Engineer: The surface our antibody Fv covers is a short stretch of helix and the loop after it, on a VRR-NUC domain-containing protein from Caudoviricetes. Numbering runs sequentially along each chain, with no antibody scheme.

The target sequence is MRAAKVDANQKEIVEALRKIGCTVQILSSVGKGCPDILIGFRGSNYLAELKDGKKPKSEQKLTPDQVKWHSLWNGQVNVINSVEDAIKLVNK

The starting design is VH: QVQLVESGGGVVQPGRSLRLSCAASGFTFSNHRMHWVRQTPDRGLEWVAIIKQNGNMKFYADSVKGRFTISRDNYKNTLYLQMNSLRAEDTAVYFCARRANSEEQGAALDYWGQGTLVTVSS VL: DIQMTQSPSTLSASVGDRVTITCRASQSDEEFLAWYQQKPGKAPKLLIYKASNLHTGVPSRFSGSGSGTEFTLTISGLQPDDFVTYYCLQTLLKSTFGQGTKVEIK

Predicted structure:
């Protein structure tokens, strides 16, 4: 069973993306370093790892599994740490 | 036949800038991450930078971060390294290298250019 | 930041010998560890990827092993062309080379 880690930061970011017209699929339960969300907007897909930009930089580091996943993935993958970053990513 | 050809090396004074190019052929350039690697006789191989396939993410060695910029033009099949604020310790042969793009080969640098020499001296 | 320590820096051997070169990584994963051979005046050539897999065209006298933080390259039955320099590399998001090992004829 997925240990659902739905941070308040994640909920805030996802809600903001949906408000501007994105579809958002939560991927947090997949594990093995997979990014937290998949975003669809204006015909494009975005994979994004969510970090809380208000926390210390040490708490914003990619985990070892995430480093491996990001290192091998041949598509785009992004790290976003705020609503503002999320909106910039999808070009709102 | 995969081929990588570096150019743009030369002698420059400290504090000046230089731009390296790497012309790629024989493969689909836009499908591969690309690296710059440099070498001196006394320090051996040193990784410099990586750029992802569409140019959206770049990573640098700490020794060059803030001074060097990696970029690519996927229409021209060319990789670039803009080197600003050059220092004597930047003197090296600079190679471009292709990263494998199959899960089978993982993250290996499977093809390399022959290198271009950059000398930073007063 | 990843640190790589490669040893020895120089290794003296004879044709036919078995030699071992070691890399230790401060942050390790065999999936991202590769070994390279470099002849004087030439670019490096890939020998081993994912710590233990032979690259196409590489002779079977080359082998790689290791896990955790320690990895080895073994050359069983050194040939004249093998007296060159070898490097390990870890290619995570940032990448790090070992310091190199020059294999010299005794």
């Amino acid at each position: 069973m997925r240990a659902a880690k739905v941070d308040a930061n994640q909920k805030e970011i996802v809600e903001a993306l949906r408000k501007i017209g994105c579809t958002v699929q939560i991927l947090s339960s997949v594990g093995k370093g997979c990014p937290d969300i998949l975003i669809g907007f204006r015909g494009s897909n975005y994979l994004a790892e969510l970090k809380d930009g208000k926390k210390p930089k040490s708490e914003q580091k990619l985990t070892p599994d995430q480093v491996k996943w990001h290192s091998l993935w041949n598509g785009q993958v992004n790290v976003i740490n705020s609503v503002e970053d999320a909106i910039k990513l999808v070009n709102k | 036949q995969v081929q990588l050809v570096e150019s743009g090396g030369g002698v420059v004074q400290p504090g000046r800038s230089l731009r390296l190019s790497c012309a790629a052929s024989g493969f689909t350039f836009s499908n591969h991450r690309m690296h710059w690697v440099r070498q001196t006789p006394d320090r051996g191989l040193e990784w410099v930078a990586i750029i992802k396939q569409n140019g959206n993410m770049k990573f640098y060695a700490d020794s060059v971060k803030g001074r060097f910029t990696i970029s690519r033009d996927n229409y021209k099949n060319t990789l670039y390294l803009q080197m600003n604020s050059l220092r004597a310790e930047d003197t090296a042969v600079y190679f471009c290298a292709r990263r494998a793009n199959s899960e089978e080969q993982g993250a290996a640098l499977d093809y390399w250019g022959q290198g271009t020499l950059v000398t930073v001296s007063s | 930041d990843i640190q790589m320590t490669q040893s020895p820096s120089t290794l003296s051997a004879s044709v036919g010998d078995r030699v071992t070169i070691t890399c230790r990584a401060s942050q390790s994963d065999e999936e991202f560890l590769a070994w390279y051979q470099q002849k004087p005046g030439k670019a490096p050539k890939l020998l081993i990827y994912k710590a233990s897999n032979l690259h196409t065209g590489v002779p079977s006298r080359f082998s790689g092993s290791g896990s955790g933080t320690e990895f080895t390259l073994t050359i069983s039955g050194l040939q004249p062309d093998d007296f060159v320099t070898y490097y390990c590399l870890q290619t995570l998001l940032k990448s790090t080379f070992g310091q190199g090992t020059k294999v010299e004829i005794k």

What holds them together?

Analyst: Every structure and outcome we discuss is a computational prediction, and none is a measurement. On the target helix, VL D29 forms a salt bridge with K68, VL F32 lies against K68, S71 and L72, and VL L93 covers V67, H70 and S71. VH R33, K52, Q53 and R99 hydrogen-bond to target backbone where the helix turns into the loop.

Engineer: Round 1 is VH R33Y/Q53N. What happens?

Analyst: In CDR-H1, R33 bonds to the backbone of target H70, S71 and W73, while Q53 in CDR-H2 bonds to target N74. The pair brings a large predicted loss, with no reliable binding pose. Tyrosine may be unable to replace arginine's spread of hydrogen-bond donors, though the shorter asparagine could also contribute.

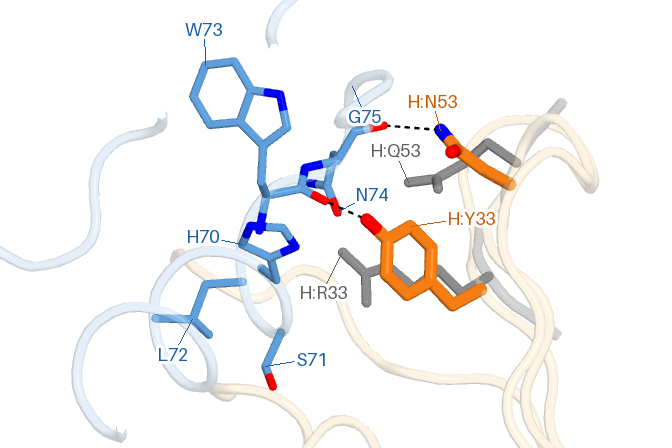
VH R33Y/Q53N beside target H70 to G75, with old side chains gray, new ones orange and target residues blue. These views use one predicted model apiece and draw its polar contacts as dashes; the description keeps to bonds found in a majority of the models.

Engineer: What about VL T91V/L92I in round 2?

Analyst: Both sit in CDR-L3, where T91 grazes target S71 and L92 rests on target V67. This comes out behind in the prediction. The binder's placement is uncertain, so contacts cannot explain why.

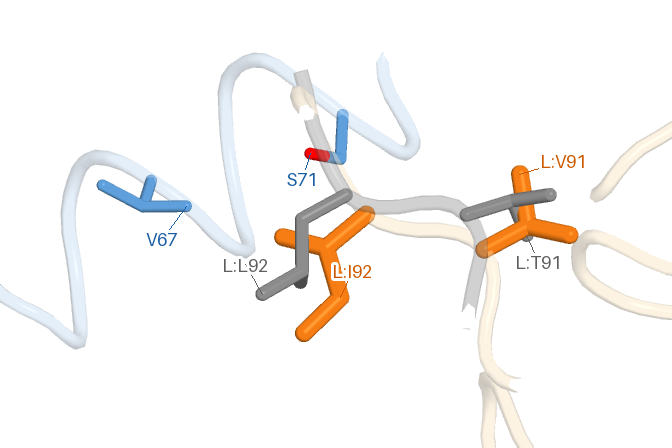
VL T91V/L92I near target V67 and S71.

Engineer: Round 3 combines VH R33Y/R99V.

Analyst: R33 holds the target backbone at the helix end, and R99 in CDR-H3 joins it at target S71. The design falls far behind in the prediction and has no convincing pose. Removing both arginines plausibly leaves backbone carbonyls there short of partners.

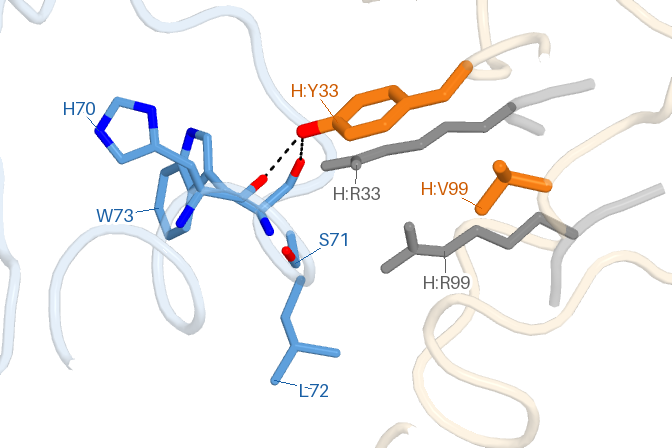
VH R33Y/R99V with target H70 to W73.

Engineer: And VH R33W alone, in round 4?

Analyst: This replaces only the arginine bonded to target H70, S71 and W73, and gives a predicted loss. No dependable pose emerges, but I infer that an aromatic ring is a poor substitute for a flexible, charged donor.

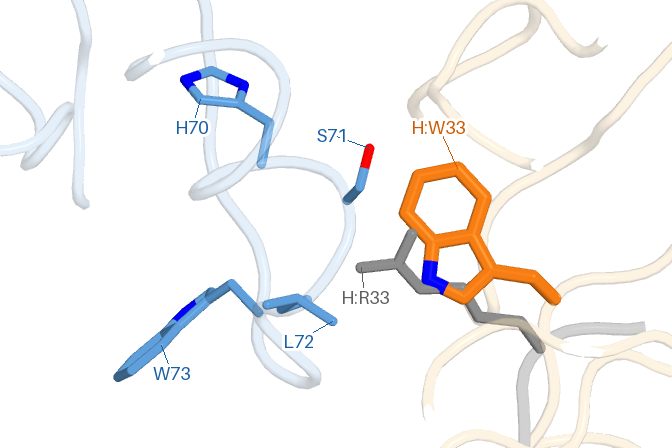
VH R33W beside target H70 to W73.

Engineer: How does round 5, VH R99Q/G106N, fare?

Analyst: R99 bonds to target S71's backbone, and G106, also in CDR-H3, hardly reaches target L72. The prediction is about level, so the starting design remains the running best. VH N106 now rests on target L72, while VH Q99 gives up the backbone bond. Gains and losses, including shifts elsewhere, may cancel.

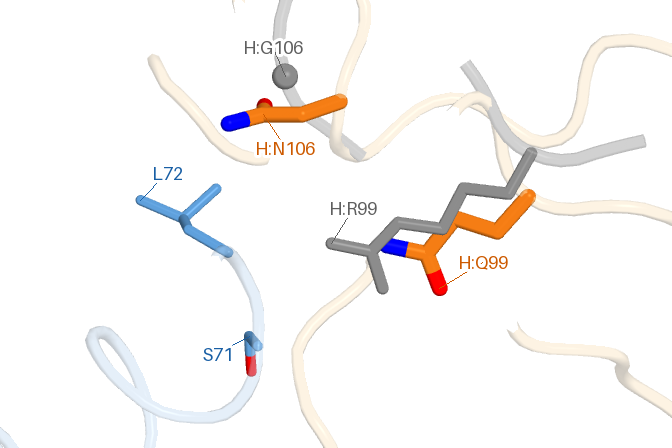
VH R99Q/G106N with target S71 and L72.

Engineer: Round 6 is VH K52F/R99K.

Analyst: K52 in CDR-H2 bonds to the backbone of target H70, and R99 to that of target S71. This is a predicted gain, and both mutations enter the running best. VH F52 lies against target V77, and VH K99 bonds to target N74. VH N56 and M57 also reach the target strand, at N78 and V79 respectively. A nonpolar ring suits valine, and the wider footprint probably helps, but neither mutation can take sole credit.

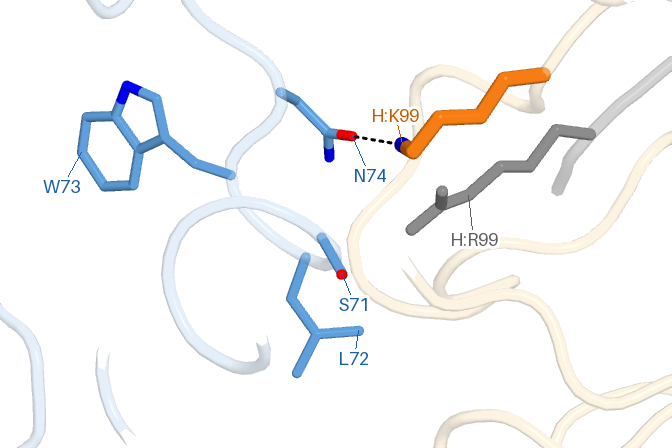
VH R99K with target S71 to N74.

Engineer: From there, what does VH F52V/Q53L do in round 7?

Analyst: F52 covers target V77, and Q53 bonds to target N74's backbone. The result is a predicted loss. VH L53 meets target Q76, but VH V52 makes no lasting contact. Valine seems too short to reach the strand, and leucine's side chain cannot hydrogen-bond.

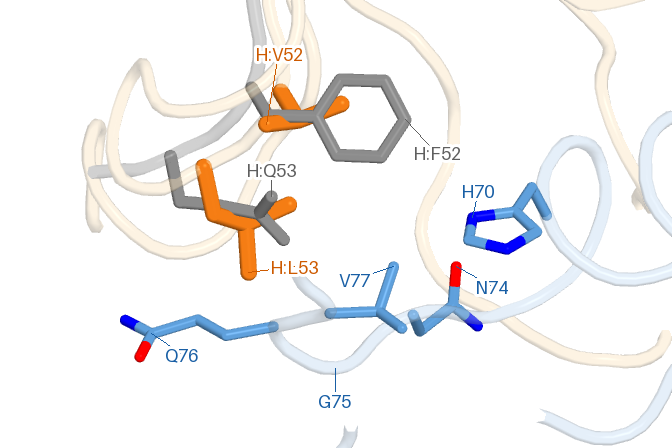
VH F52V/Q53L near target H70 and N74 to V77.

Engineer: Round 8 pairs VH S102T with VL E31V.

Analyst: VH S102 skims target N74, and VL E31, in CDR-L1, currently leans on target L72. The pair comes out ahead in the prediction and is carried forward. The new residues make much the same contacts, which leaves the gain unexplained. Valine may suit a leucine neighbour better than a charged glutamate does, but its effect is not isolated.

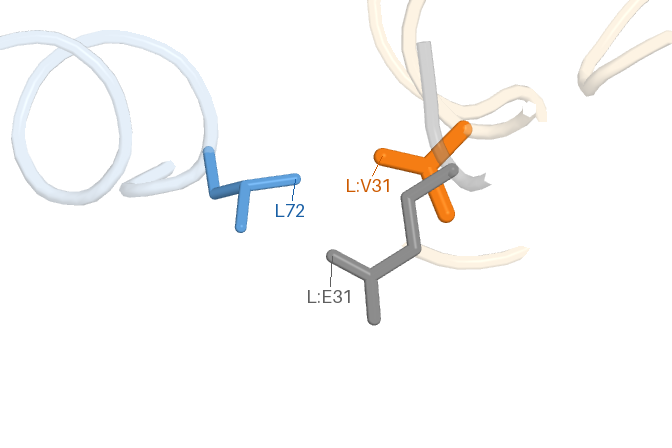
VL E31V beside target L72.

Engineer: What of VH R33T with VL F32L in round 9?

Analyst: VH R33 bonds to the backbone of target H70 and W73, and VL F32 spans target K68, S71 and L72. The predicted loss is large, and the binder has no clear placement. Both replacements are smaller, so either or both may fall short of the helix.

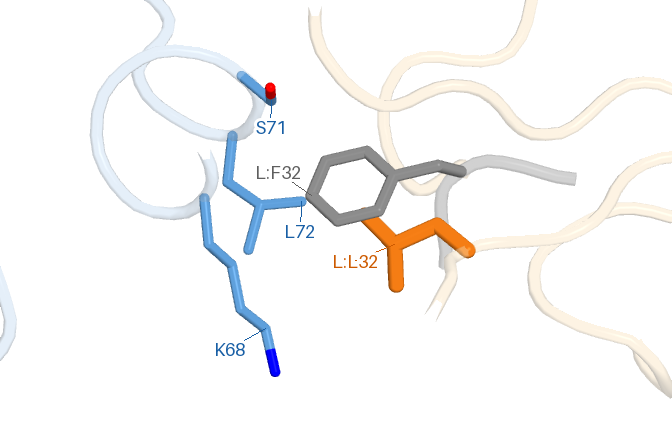
VL F32L with target K68, S71 and L72.

Engineer: Round 10 puts VH F52K with VL F32L.

Analyst: These phenylalanines cover target V77 and the target helix, respectively. The variant lands far behind in the prediction, without a trustworthy pose. Losing aromatic surface on both sides of the interface is a likely cause, though the shares cannot be separated.

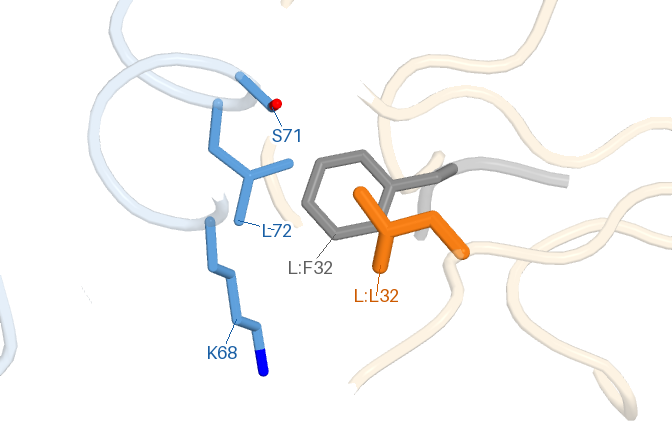
VL F32L beside target K68, S71 and L72.

Engineer: And round 11, VH F52E with VL T91N?

Analyst: VH F52 sits on target V77, while VL T91 has only a glancing contact with target S71 in the starting design. A large predicted loss follows, and the pose is unresolved. A carboxylate beside valine could be costly to strip of water, but the VL mutation may matter too.

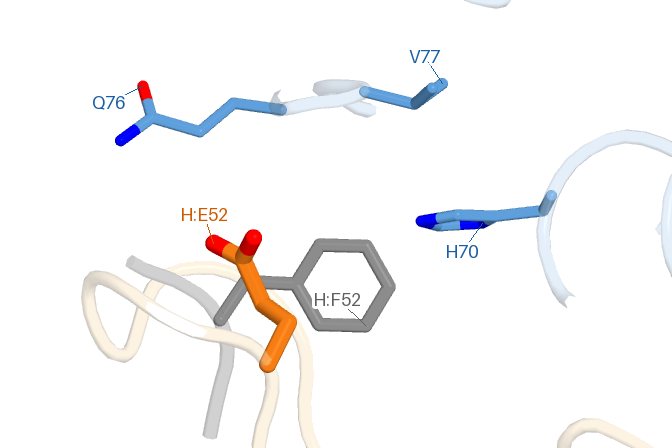
VH F52E near target H70, Q76 and V77.

Engineer: Round 12 is VH R33K by itself.

Analyst: The arginine bonds to the backbone of target H70 and W73. Lysine comes out behind in the prediction. It keeps those bonds and adds target S71, yet VH Q53 loses target G75 and Q76, and VH K99 loses its bond to target N74. Charge alone appears insufficient, and arginine's shape may position the neighbouring loops better.

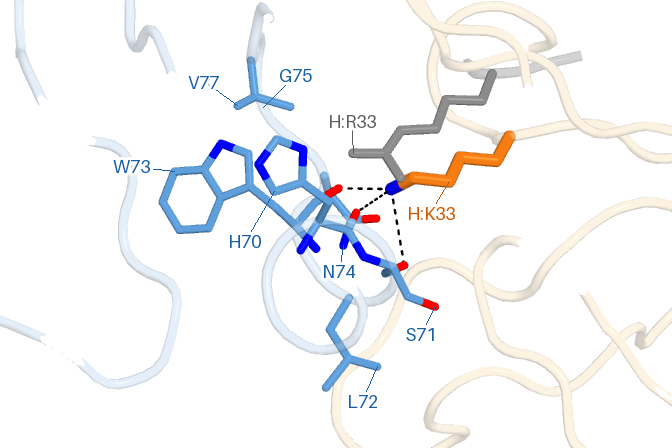
VH R33K with target H70 to G75 and V77.

Engineer: What does VH K99R/N101T give in round 13?

Analyst: In CDR-H3, K99 bonds to target N74, which N101 only brushes. The prediction shows a large loss. Both new residues bond to target N74, and VH R99 also reaches the backbone of target S71 and L72. However, VH Q53 lets go of target G75 and Q76, and VH M57 of target H70. The local bonds may come at the expense of CDR-H2's fit.

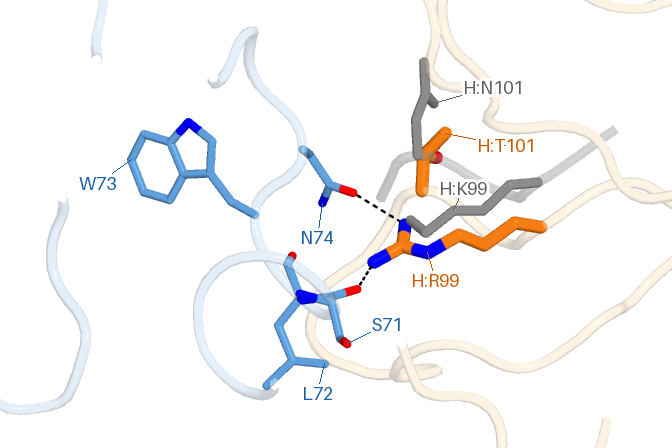
VH K99R/N101T with target S71 to N74.

Engineer: Round 14 brings VH A100Y/T102P.

Analyst: Both original CDR-H3 residues lie at the fringe of target N74. This ends up far behind in the prediction. VH P102 bonds to target N74 through its backbone, while VH Y100 finds no stable partner on the target. VH Q53 again loses target G75 and Q76, suggesting that a bulkier, stiffer CDR-H3 shifts how the binder sits.

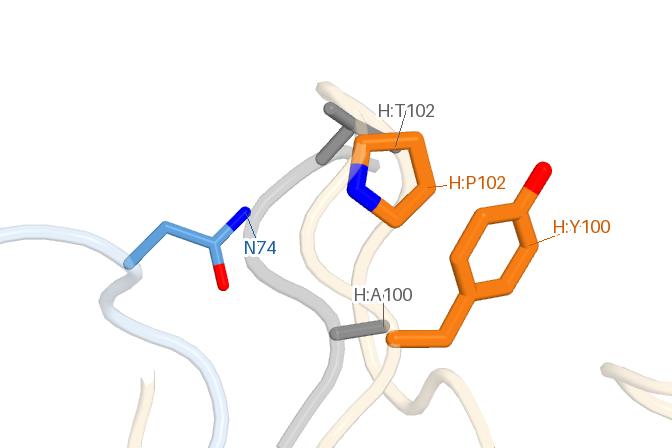
VH A100Y/T102P beside target N74.

Engineer: How about VH M57Q in round 15?

Analyst: M57 in CDR-H2 lies across target H70, V77, N78 and V79. Glutamine yields a predicted gain and joins the running best. It stays against target V79 and adds hydrogen bonds to target H70 and the backbone of V77. An amide of similar length probably satisfies polar groups that methionine only covers.

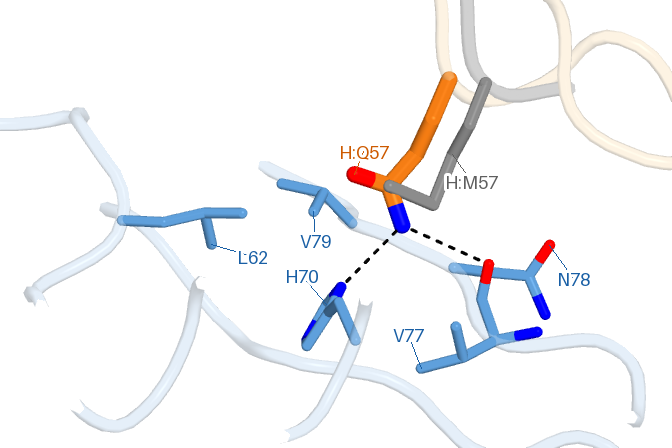
VH M57Q with target L62, H70 and V77 to V79.

Engineer: Round 16 is VH G106A with VL L92M.

Analyst: VH G106 scarcely meets target N74, and VL L92 now just grazes target S71. The pair comes out ahead in the prediction, and both are kept. Neither new side chain makes much contact, but VH R33 gains a bond to target G75's backbone, and the backbones of VH Q53 and N54 bond to target Q76. The benefit may be indirect, through how the loops settle.

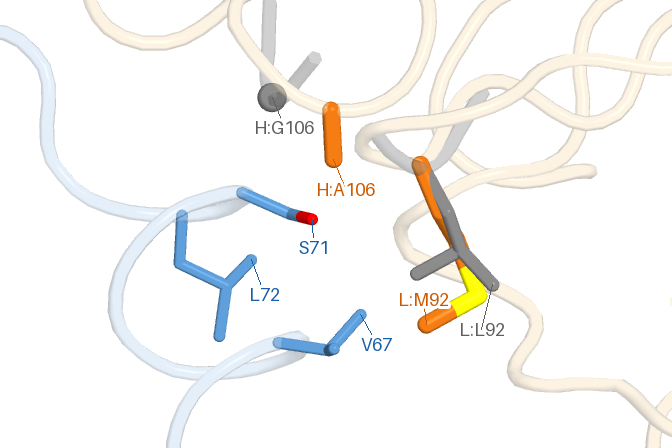
VH G106A and VL L92M with target V67, S71 and L72.

Engineer: And VH Q57E in round 17?

Analyst: Q57 bonds to target H70 and the backbone of V77, and rests on V79. The mutation produces a large predicted loss. VH E57 keeps touching target V79 and bonds to its backbone, but the glutamine's bonds disappear. Glutamate has nearly the same shape, so its charge and lack of a donor are the likely causes.

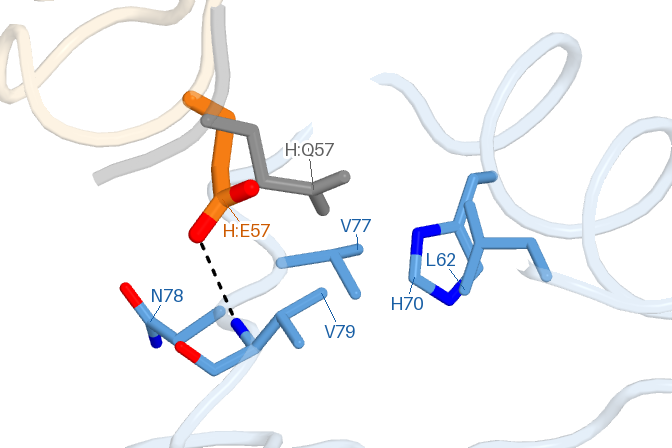
VH Q57E with target L62, H70 and V77 to V79.

Engineer: Which design is best overall?

Analyst: The one from round 16, a large predicted gain over the start, with a confidently modelled interface. It carries VH K52F/M57Q/R99K/S102T/G106A and VL E31V/L92M.

Its sequence is VH: QVQLVESGGGVVQPGRSLRLSCAASGFTFSNHRMHWVRQTPDRGLEWVAIIFQNGNQKFYADSVKGRFTISRDNYKNTLYLQMNSLRAEDTAVYFCARKANTEEQAAALDYWGQGTLVTVSS VL: DIQMTQSPSTLSASVGDRVTITCRASQSDEVFLAWYQQKPGKAPKLLIYKASNLHTGVPSRFSGSGSGTEFTLTISGLQPDDFVTYYCLQTMLKSTFGQGTKVEIK

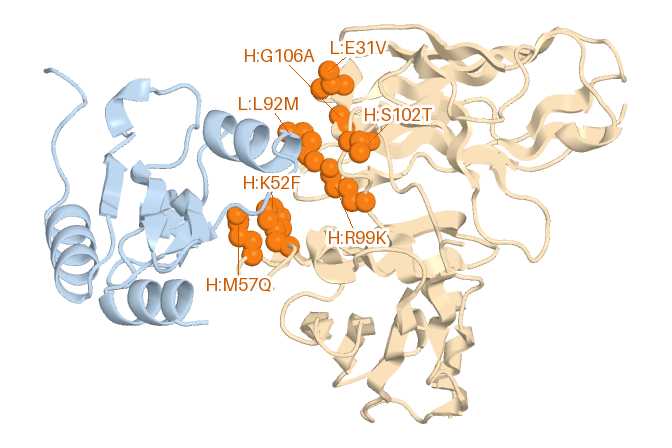
The whole final complex, with the target pale blue, the binder pale orange and side chains that differ from the start as orange spheres.

Engineer: So what does this target want from a binder?

Analyst: The predictions favor hydrogen-bond donors for its exposed backbone and nonpolar cover for its hydrophobic side chains. The clearest evidence, from single mutations, supports arginine at VH 33 for the backbone of target H70, W73 and G75, and glutamine at VH 57 for target H70 and V77. Phenylalanine at VH 52 covers target V77, while the amide residues VH Q53, N54 and N56 follow the target from N74 to V79.

On the target helix, the favored design sets hydrophobic VL V31, F32 and L93 against the patch around V67, S71 and L72, with acidic VL D29 facing target K68. Support for these positions, and for VH F52, is less direct, since it comes from paired mutations or contacts alone.

The predictions argue against replacing VH R33, even with lysine, placing an acid at VH 57 or probably VH 52, and giving up the rings at VH 52 and VL 32. They also disfavor mutations that add local bonds while loosening CDR-H2 from target G75 and Q76.